The target was a thioredoxin family protein from Actinomycetota, possibly a single domain of it, and the binder was a nanobody.

Target sequence: MRITILTQASCHACDQAKLVLSRLAADYSFRVETIGLDTDEGRALAARNGVMFAPGVLIDGVMFSYGRLSEKRLRRHLSRSAVDTPGQPGPDRRRPSAAAHHNELHK

Starting nanobody, numbered sequentially along the chain: EVQLVESGGGLVQAGGSLRLSCAASGSSTSTAVMRWYRQAPGKQRELVASIDFFGITDYVDSVKGRFTISRDNAENTLYLQMNSLKPEDTAVYYCWDKGYDLGGRDYWGQGTQVTVSS

This is the structural model for those sequences.
Amino acid sequence: MRITILTQASCHACDQAKLVLSRLAADYSFRVETIGLDTDEGRALAARNGVMFAPGVLIDGVMFSYGRLSEKRLRRHLSRSAVDTPGQPGPDRRRPSAAAHHNELHK
Amino acid sequence: EVQLVESGGGLVQAGGSLRLSCAASGSSTSTAVMRWYRQAPGKQRELVASIDFFGITDYVDSVKGRFTISRDNAENTLYLQMNSLKPEDTAVYYCWDKGYDLGGRDYWGQGTQVTVSS
């Protein structure tokens, strides 16, 4: 899962959205791509998706929200998309680290 | 597939400095949560520093003001600058990447030894 955040400088709602994403990263695995609205790509994405003010949030290229990002709404979305089972085997991991570090947060 | 390779460990006197590197391949360091962990002999592996996809950092209290986590997105490399080193910092240091899949797996480097002599 890739979350794209469209941001601009001096944007309180963008800062709040980043905090939301940072908190959810403790419970869910996703990548975040940050694209500035001062770039051609950011402007094109905003226009294509009807983002009227920052931040824009896309999930796998699909518009999720713009403006204030709701942690509750996004957490609900991530929980519906996830079939998380803690204690994943990690078959391509050569180092047996899962048993001794943090508990995987699951949903 | 993500691969993480640590380097820059070694022997240093107390009060000295080291810079650890973690070369990543198979994913971009700019889109992931990455961390440094350490494990001293006979102890559990502990978190040292974390950096997220926005560059927001966090540190365990014992290293605040002495250690700095950073990354260079052009080189796809994570760093740990360690200053004012103490014998208590002696450990194997590991690079870690959260992964991006639902229920995803963590990726670990092989570790690099840091030894701080008094």
């Amino acid at each position: 899962m890739r979350i794209t955040i469209l941001t601009q400088a001096s944007c309180h709602a963008c800062d709040q959205a980043k905090l939301v994403l940072s908190r959810l990263a403790a419970d869910y695995s996703f990548r975040v791509e940050t694209i500035g609205l001062d770039t051609d790509e950011g402007r094109a994405l905003a226009a294509r998706n009807g983002v009227m003010f920052a931040p824009g949030v896309l999930i796998d290229g699909v518009m999720f929200s713009y403006g204030r990002l709701s942690e509750k709404r996004l957490r609900r979305h991530l929980s519906r998309s996830a079939v998380d089972t803690p204690g994943q085997p990690g078959p391509d991991r050569r180092r047996p680290s899962a048993a001794a570090h943090h508990n995987e947060l699951h949903k | 597939e993500v691969q993480l390779v640590e380097s820059g460990g070694g022997l240093v006197q107390a009060g000295g400095s080291l810079r650890l590197s973690c070369a990543a391949s198979g994913s971009s360091t700019s889109t992931a949560v990455m961390r440094w962990y350490r494990q001293a002999p006979g102890k559990q592996r502990e978190l040292v520093a974390s950096i997220d996809f926005f560059g927001i950092t966090d540190y365990v209290d014992s290293v605040k003001g002495r250690f700095t986590i950073s990354r260079d997105n052009a080189e796809n490399t994570l760093y740990l600058q360690m200053n004012s080193l103490k014998p208590e910092d002696t450990a194997v240091y590991y690079c870690w990447d959260k992964g991006y899949d639902l229920g995803g797996r963590d990726y670990w480097g092989q570790g690099t030894q840091v030894t701080v002599s008094s």

The site lay where a target helix carrying L21, S22 and A25 met a strand carrying R31 and V32. All statements about binding here rest on predicted structures, and nothing was measured.

In the starting model, the binder's CDR2 residues F53 and F54 covered a largely hydrophobic patch around target L21 and V32, while D52 hydrogen-bonded to target S22. T31 in CDR1 paired its backbone with target V32 and hydrogen-bonded to R31. In CDR3, Y100 rested against target F30 and R31, and the backbone of D106 bonded to target R93.

The first candidate, L102A, was expected to enhance affinity. This CDR3 leucine had made no stable contact, and the alanine only grazed target V83 in a shifted pose. The contacts did not explain the gain, though a smaller side chain may have let the loop settle. This became the running best.

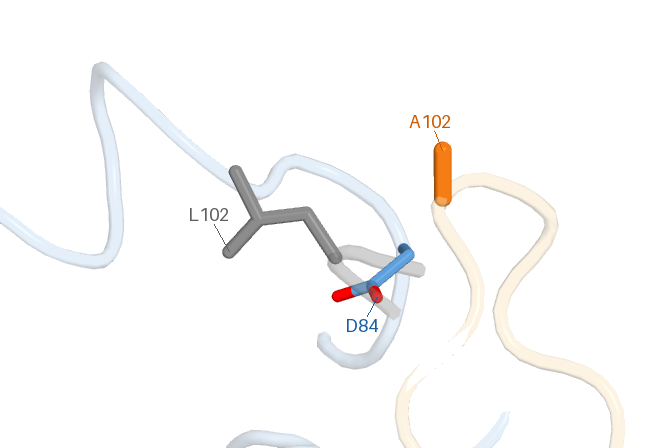
L102A near target D84, with the old binder overlaid on the new pose; the old side chain is gray, the new one orange and target residues blue. Dashes in these pictures mark polar contacts in a single prediction; the discussion ignores those that don't recur across predictions.

S28I, in CDR1, was predicted to bind far more weakly. The serine had only brushed target R31, yet with isoleucine the complex could not be modelled reliably. A branched, hydrophobic side chain may have disturbed the loop.

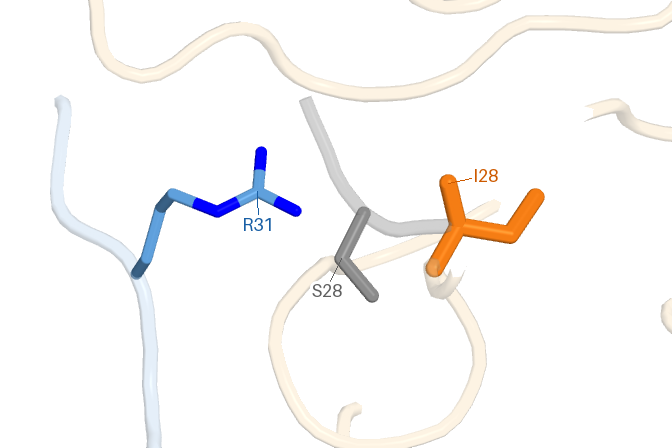
S28I beside target R31.

With S28R/S30K/D106E, the modelled interface deteriorated sharply, leaving no dependable pose. The two serines had lightly touched target R31 and V32, respectively, and D106 by now had no lasting partner. Added positive charge near the target's arginine could have been repulsive, but no single mutation could be blamed.

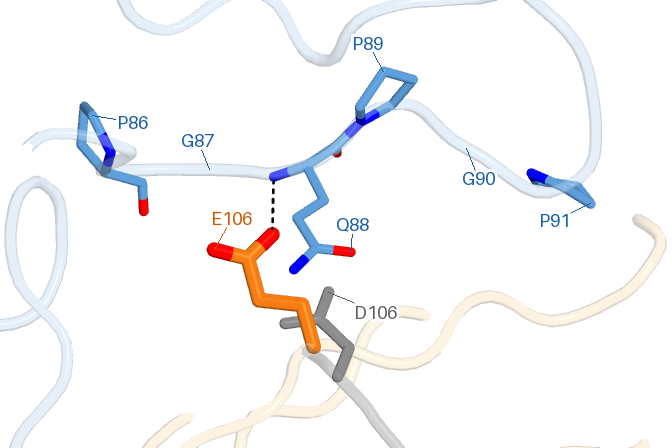
D106E beside the target loop from P86 to P91.

T31F was expected to reduce affinity greatly. The threonine had nestled against target R31 and V32, with a backbone hydrogen bond to V32, and phenylalanine gave no convincing binding mode. Backbone pairing requires a close approach, which the ring probably obstructed.

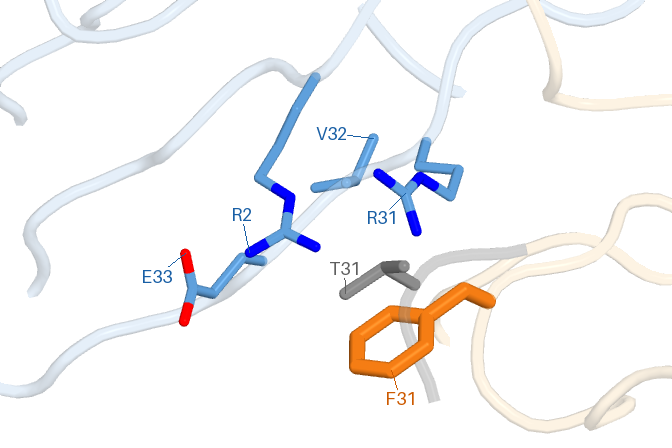
T31F with target R2, R31, V32 and E33.

D52L/D97L/Y100Q underperformed badly in silico. Binder D52 had hydrogen-bonded to target S22, D97 had formed a salt bridge with R31, and Y100 had leaned on R31 while pairing its backbone with M1. No reliable pose remained. Leucine can supply neither polar interaction, but the three mutations' effects could not be separated.

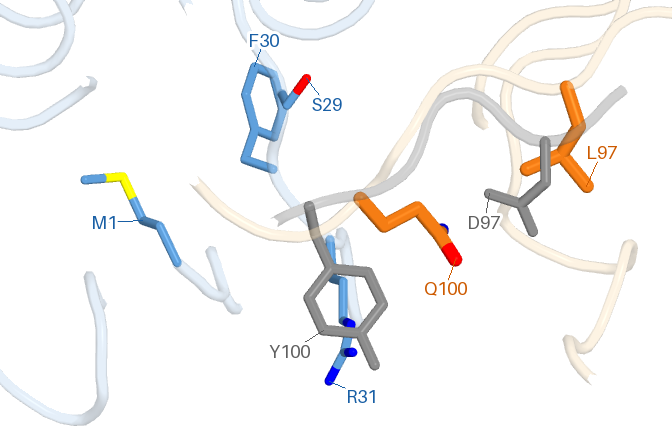
Y100Q and D97L with target M1, S29, F30 and R31.

S27L/K98N was predicted to bind more tightly. In CDR1, the hydrogen bond from S27 to target R31 gave way to a faint leucine contact. In CDR3, K98 had bonded to the backbone of target A25 and lain against S29, whereas N98 bonded to S29 through its own backbone and also to the backbone of F30. As the pose shifted, binder T31 and the G99 backbone gained hydrogen bonds to R31. This polar network plausibly outweighed the lost bonds, and both mutations entered the running best.

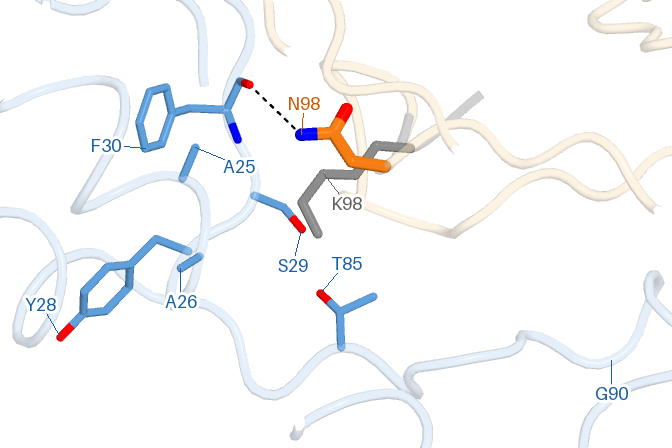
K98N with target residues including A25, S29 and F30.

On this new background, S28I was again expected to be a weaker binder. The S28 backbone now hydrogen-bonded to target R31, but isoleucine kept only a glancing contact in an altered pose. Since both residues have the same backbone groups, the side chain presumably acted by repositioning the loop.

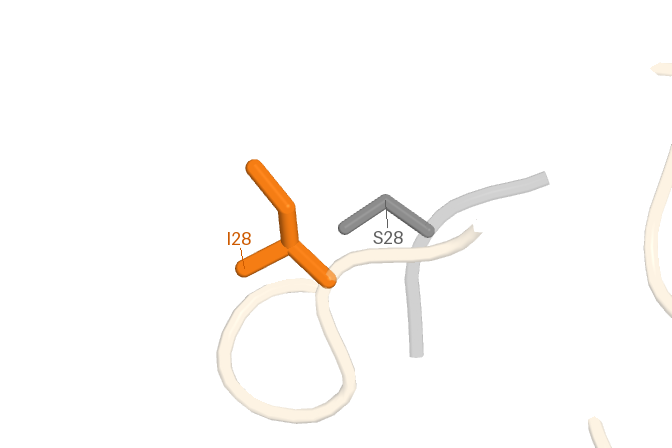
S28I, with no target residue close enough to be drawn.

S28N/F54L was expected to be a much weaker binder and could not be docked with confidence. The serine's backbone had bonded to target R31, and the phenylalanine had covered K18, L21 and V32. Leucine is hydrophobic but lacks the ring's broad face, so poorer packing may have contributed, as may the change at 28.

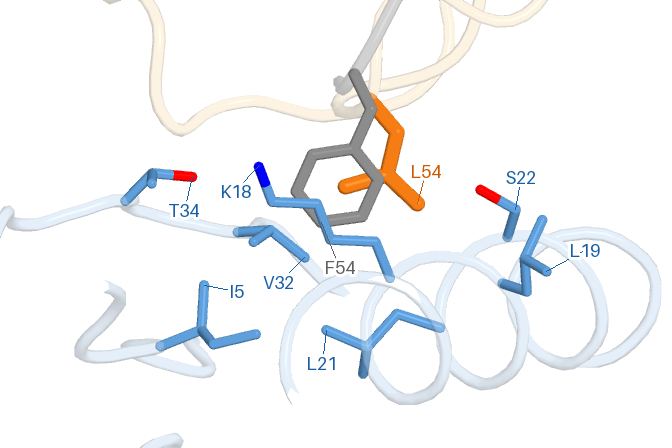
F54L overlaid on the earlier pose, with target residues including K18, L21 and V32.

L27S/T29I/G103N outperformed the running best in silico. Restoring serine at 27 recovered its hydrogen bond to target R31, while position 29 had no persistent contact before or after. G103 had merely skimmed target T85; in the shifted pose, asparagine lay against A82 and T85 and hydrogen-bonded to the A82 backbone. Either new bond could have helped, and all three mutations were carried forward.

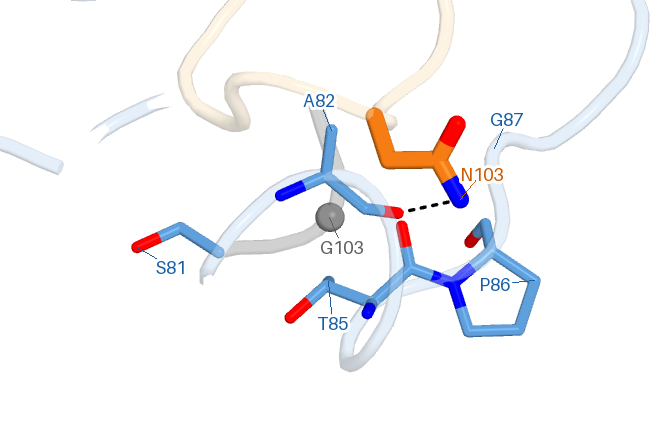
G103N near target A82 and T85, with the old binder overlaid on the new pose.

D58K left predicted affinity essentially unchanged and was not kept. Neither residue at this CDR2 position engaged the target consistently, which may explain why reversing the charge mattered so little. The pose moved and binder N103 lost its packing on target T85, suggesting that this contact was dispensable.

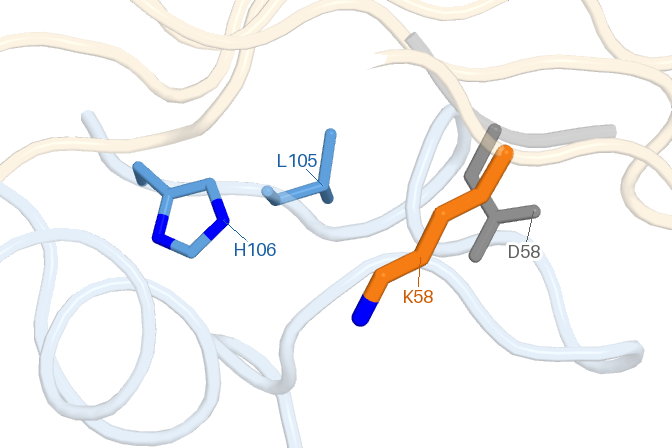
D58K near target L105 and H106.

For D58A/G99Q/A102T, the modelled interface deteriorated. Position 58 remained out of contact. Q99 lay against target R31 without the glycine's backbone bond, and T102 lost the alanine's backbone pairing with S29 and packing on A82. In the changed pose, binder Y100 also let go of target M1 and R31, and N103 of T85. Larger side chains seemed to have unseated CDR3.

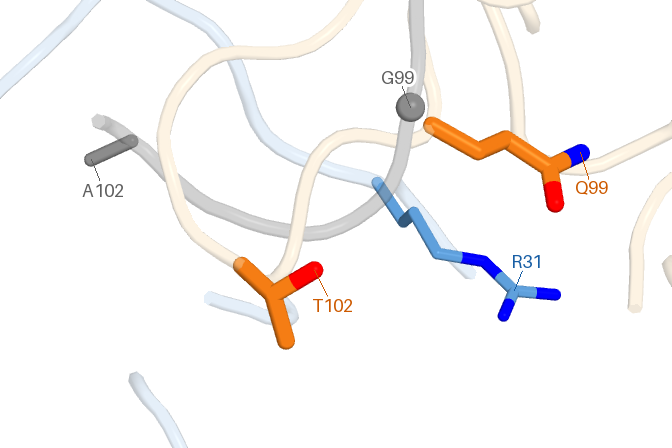
A102T and G99Q with target R31, the old binder overlaid on the new pose.

F53S was expected to reduce affinity severely. The ring had spanned target L21, A25, F30 and V32, and without it no credible pose emerged. A small, polar serine probably left this nonpolar surface uncovered.

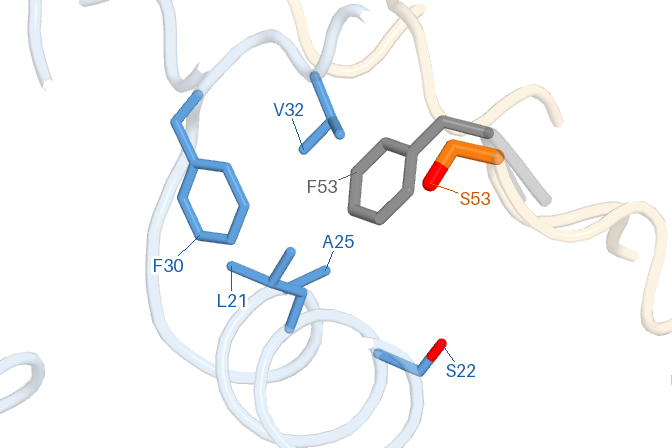
F53S overlaid on the earlier pose, with target L21, S22, A25, F30 and V32.

F54L/G99W/Y100F was predicted to bind much more weakly, with no trustworthy pose. It altered the ring covering target K18, L21 and V32, the glycine bonded to R31, and the tyrosine contacting M1 and R31. Both candidates containing F54L had fared poorly, but neither isolated it, and tryptophan could equally have crowded CDR3.

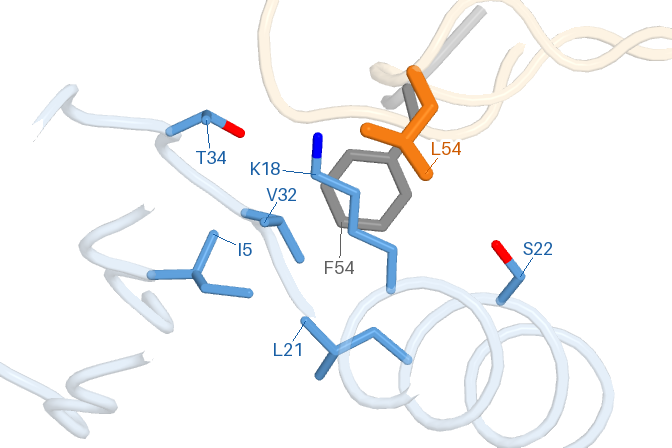
F54L overlaid on the earlier pose, with target residues including I5, K18, L21 and V32.

S27G/G104L underperformed by a wide margin in silico. Glycine gave up the serine's hydrogen bond to target R31. G104 had just reached target G87 and Q88, whereas leucine pressed against Y28, S29 and R94 in a displaced pose. The extra packing did not rescue the design. An earlier candidate had improved without the S27 bond, so its loss may not have been the whole cause.

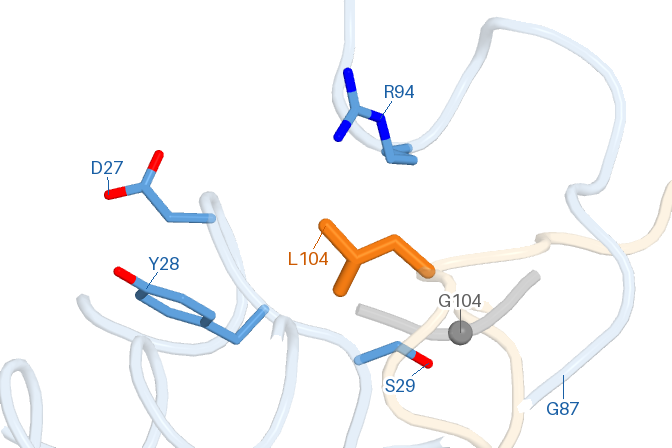
G104L with target D27, Y28, S29, G87 and R94.

S50N/D106F was expected to be a far weaker binder. Position 50 had no stable contact either way, and phenylalanine lost the aspartate's slight contacts with target G90 and A98. The pose shifted so that binder D52 and F53 gained packing on target S22, and F53 on R31, but Y100 lost M1 and R31, and N103 lost T85. The damage appeared indirect, perhaps through a rearranged CDR3.

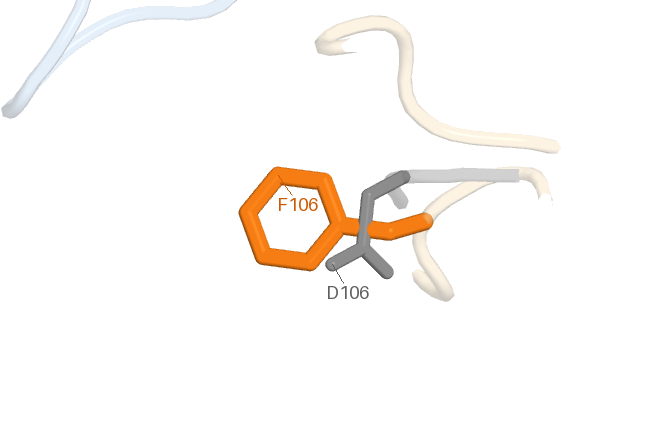
D106F with the old binder overlaid on the new pose and no target residue close enough to be drawn.

G99Q alone was expected to reduce affinity. Glutamine both packed against and hydrogen-bonded to target R31, replacing the glycine's backbone bond. However, as the pose moved, binder Y100 traded target M1 and R31 for S29, and N103 left T85. This echoed D58A/G99Q/A102T, suggesting that glycine's small size or flexibility helped CDR3 lie correctly.

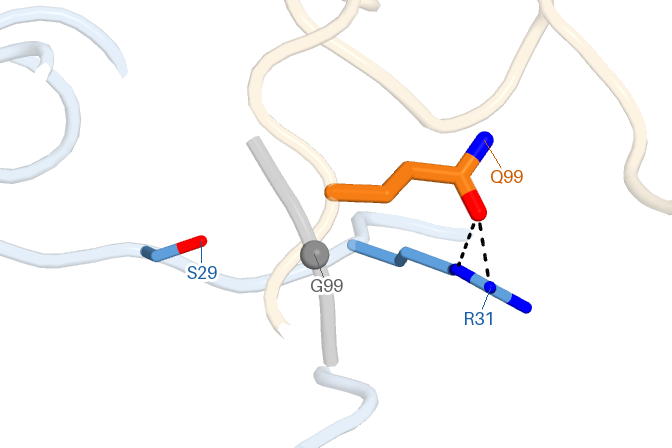
G99Q with target S29 and R31.

The overall best design came from L27S/T29I/G103N and differed from the start by T29I/K98N/L102A/G103N. It had a confidently modelled interface and was predicted to bind far more tightly.

Final nanobody: EVQLVESGGGLVQAGGSLRLSCAASGSSISTAVMRWYRQAPGKQRELVASIDFFGITDYVDSVKGRFTISRDNAENTLYLQMNSLKPEDTAVYYCWDNGYDANGRDYWGQGTQVTVSS

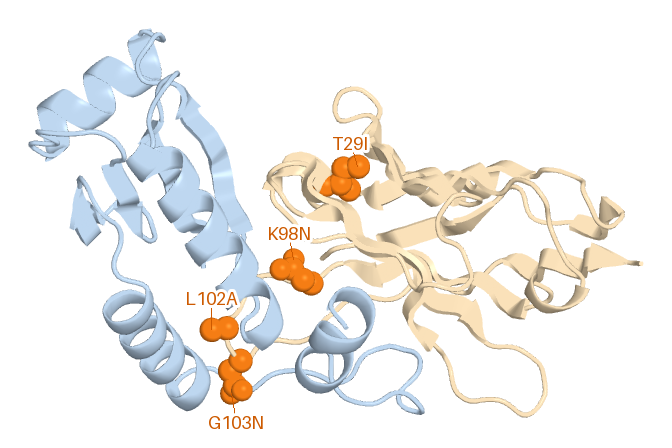
The final complex, with the target pale blue, the binder pale orange and side chains that differ from the start as orange spheres.

Against this target, the predictions favored aromatic cover for the patch around L21 and V32, supplied by binder F53 and probably F54, with D52 bonding to target S22 alongside. Target R31 was the polar hub, met by the hydroxyl-bearing S27, the acidic D97, the G99 backbone and the Y100 ring. Compact residues at binder positions 31 and 102 suited backbone pairing with target V32 and S29. Asparagines at 98 and 103 reached the backbones of target F30 and A82, although neither was tested alone.

The predictions argued against shrinking F53 to a small polar residue, replacing S28, or adding bulk at T31 and G99. Large hydrophobic residues at 104 and 106 also fared poorly, though only alongside other mutations. New contacts were a poor guide by themselves, and the favored design kept its backbone hydrogen bonds and its hydrophobic packing together.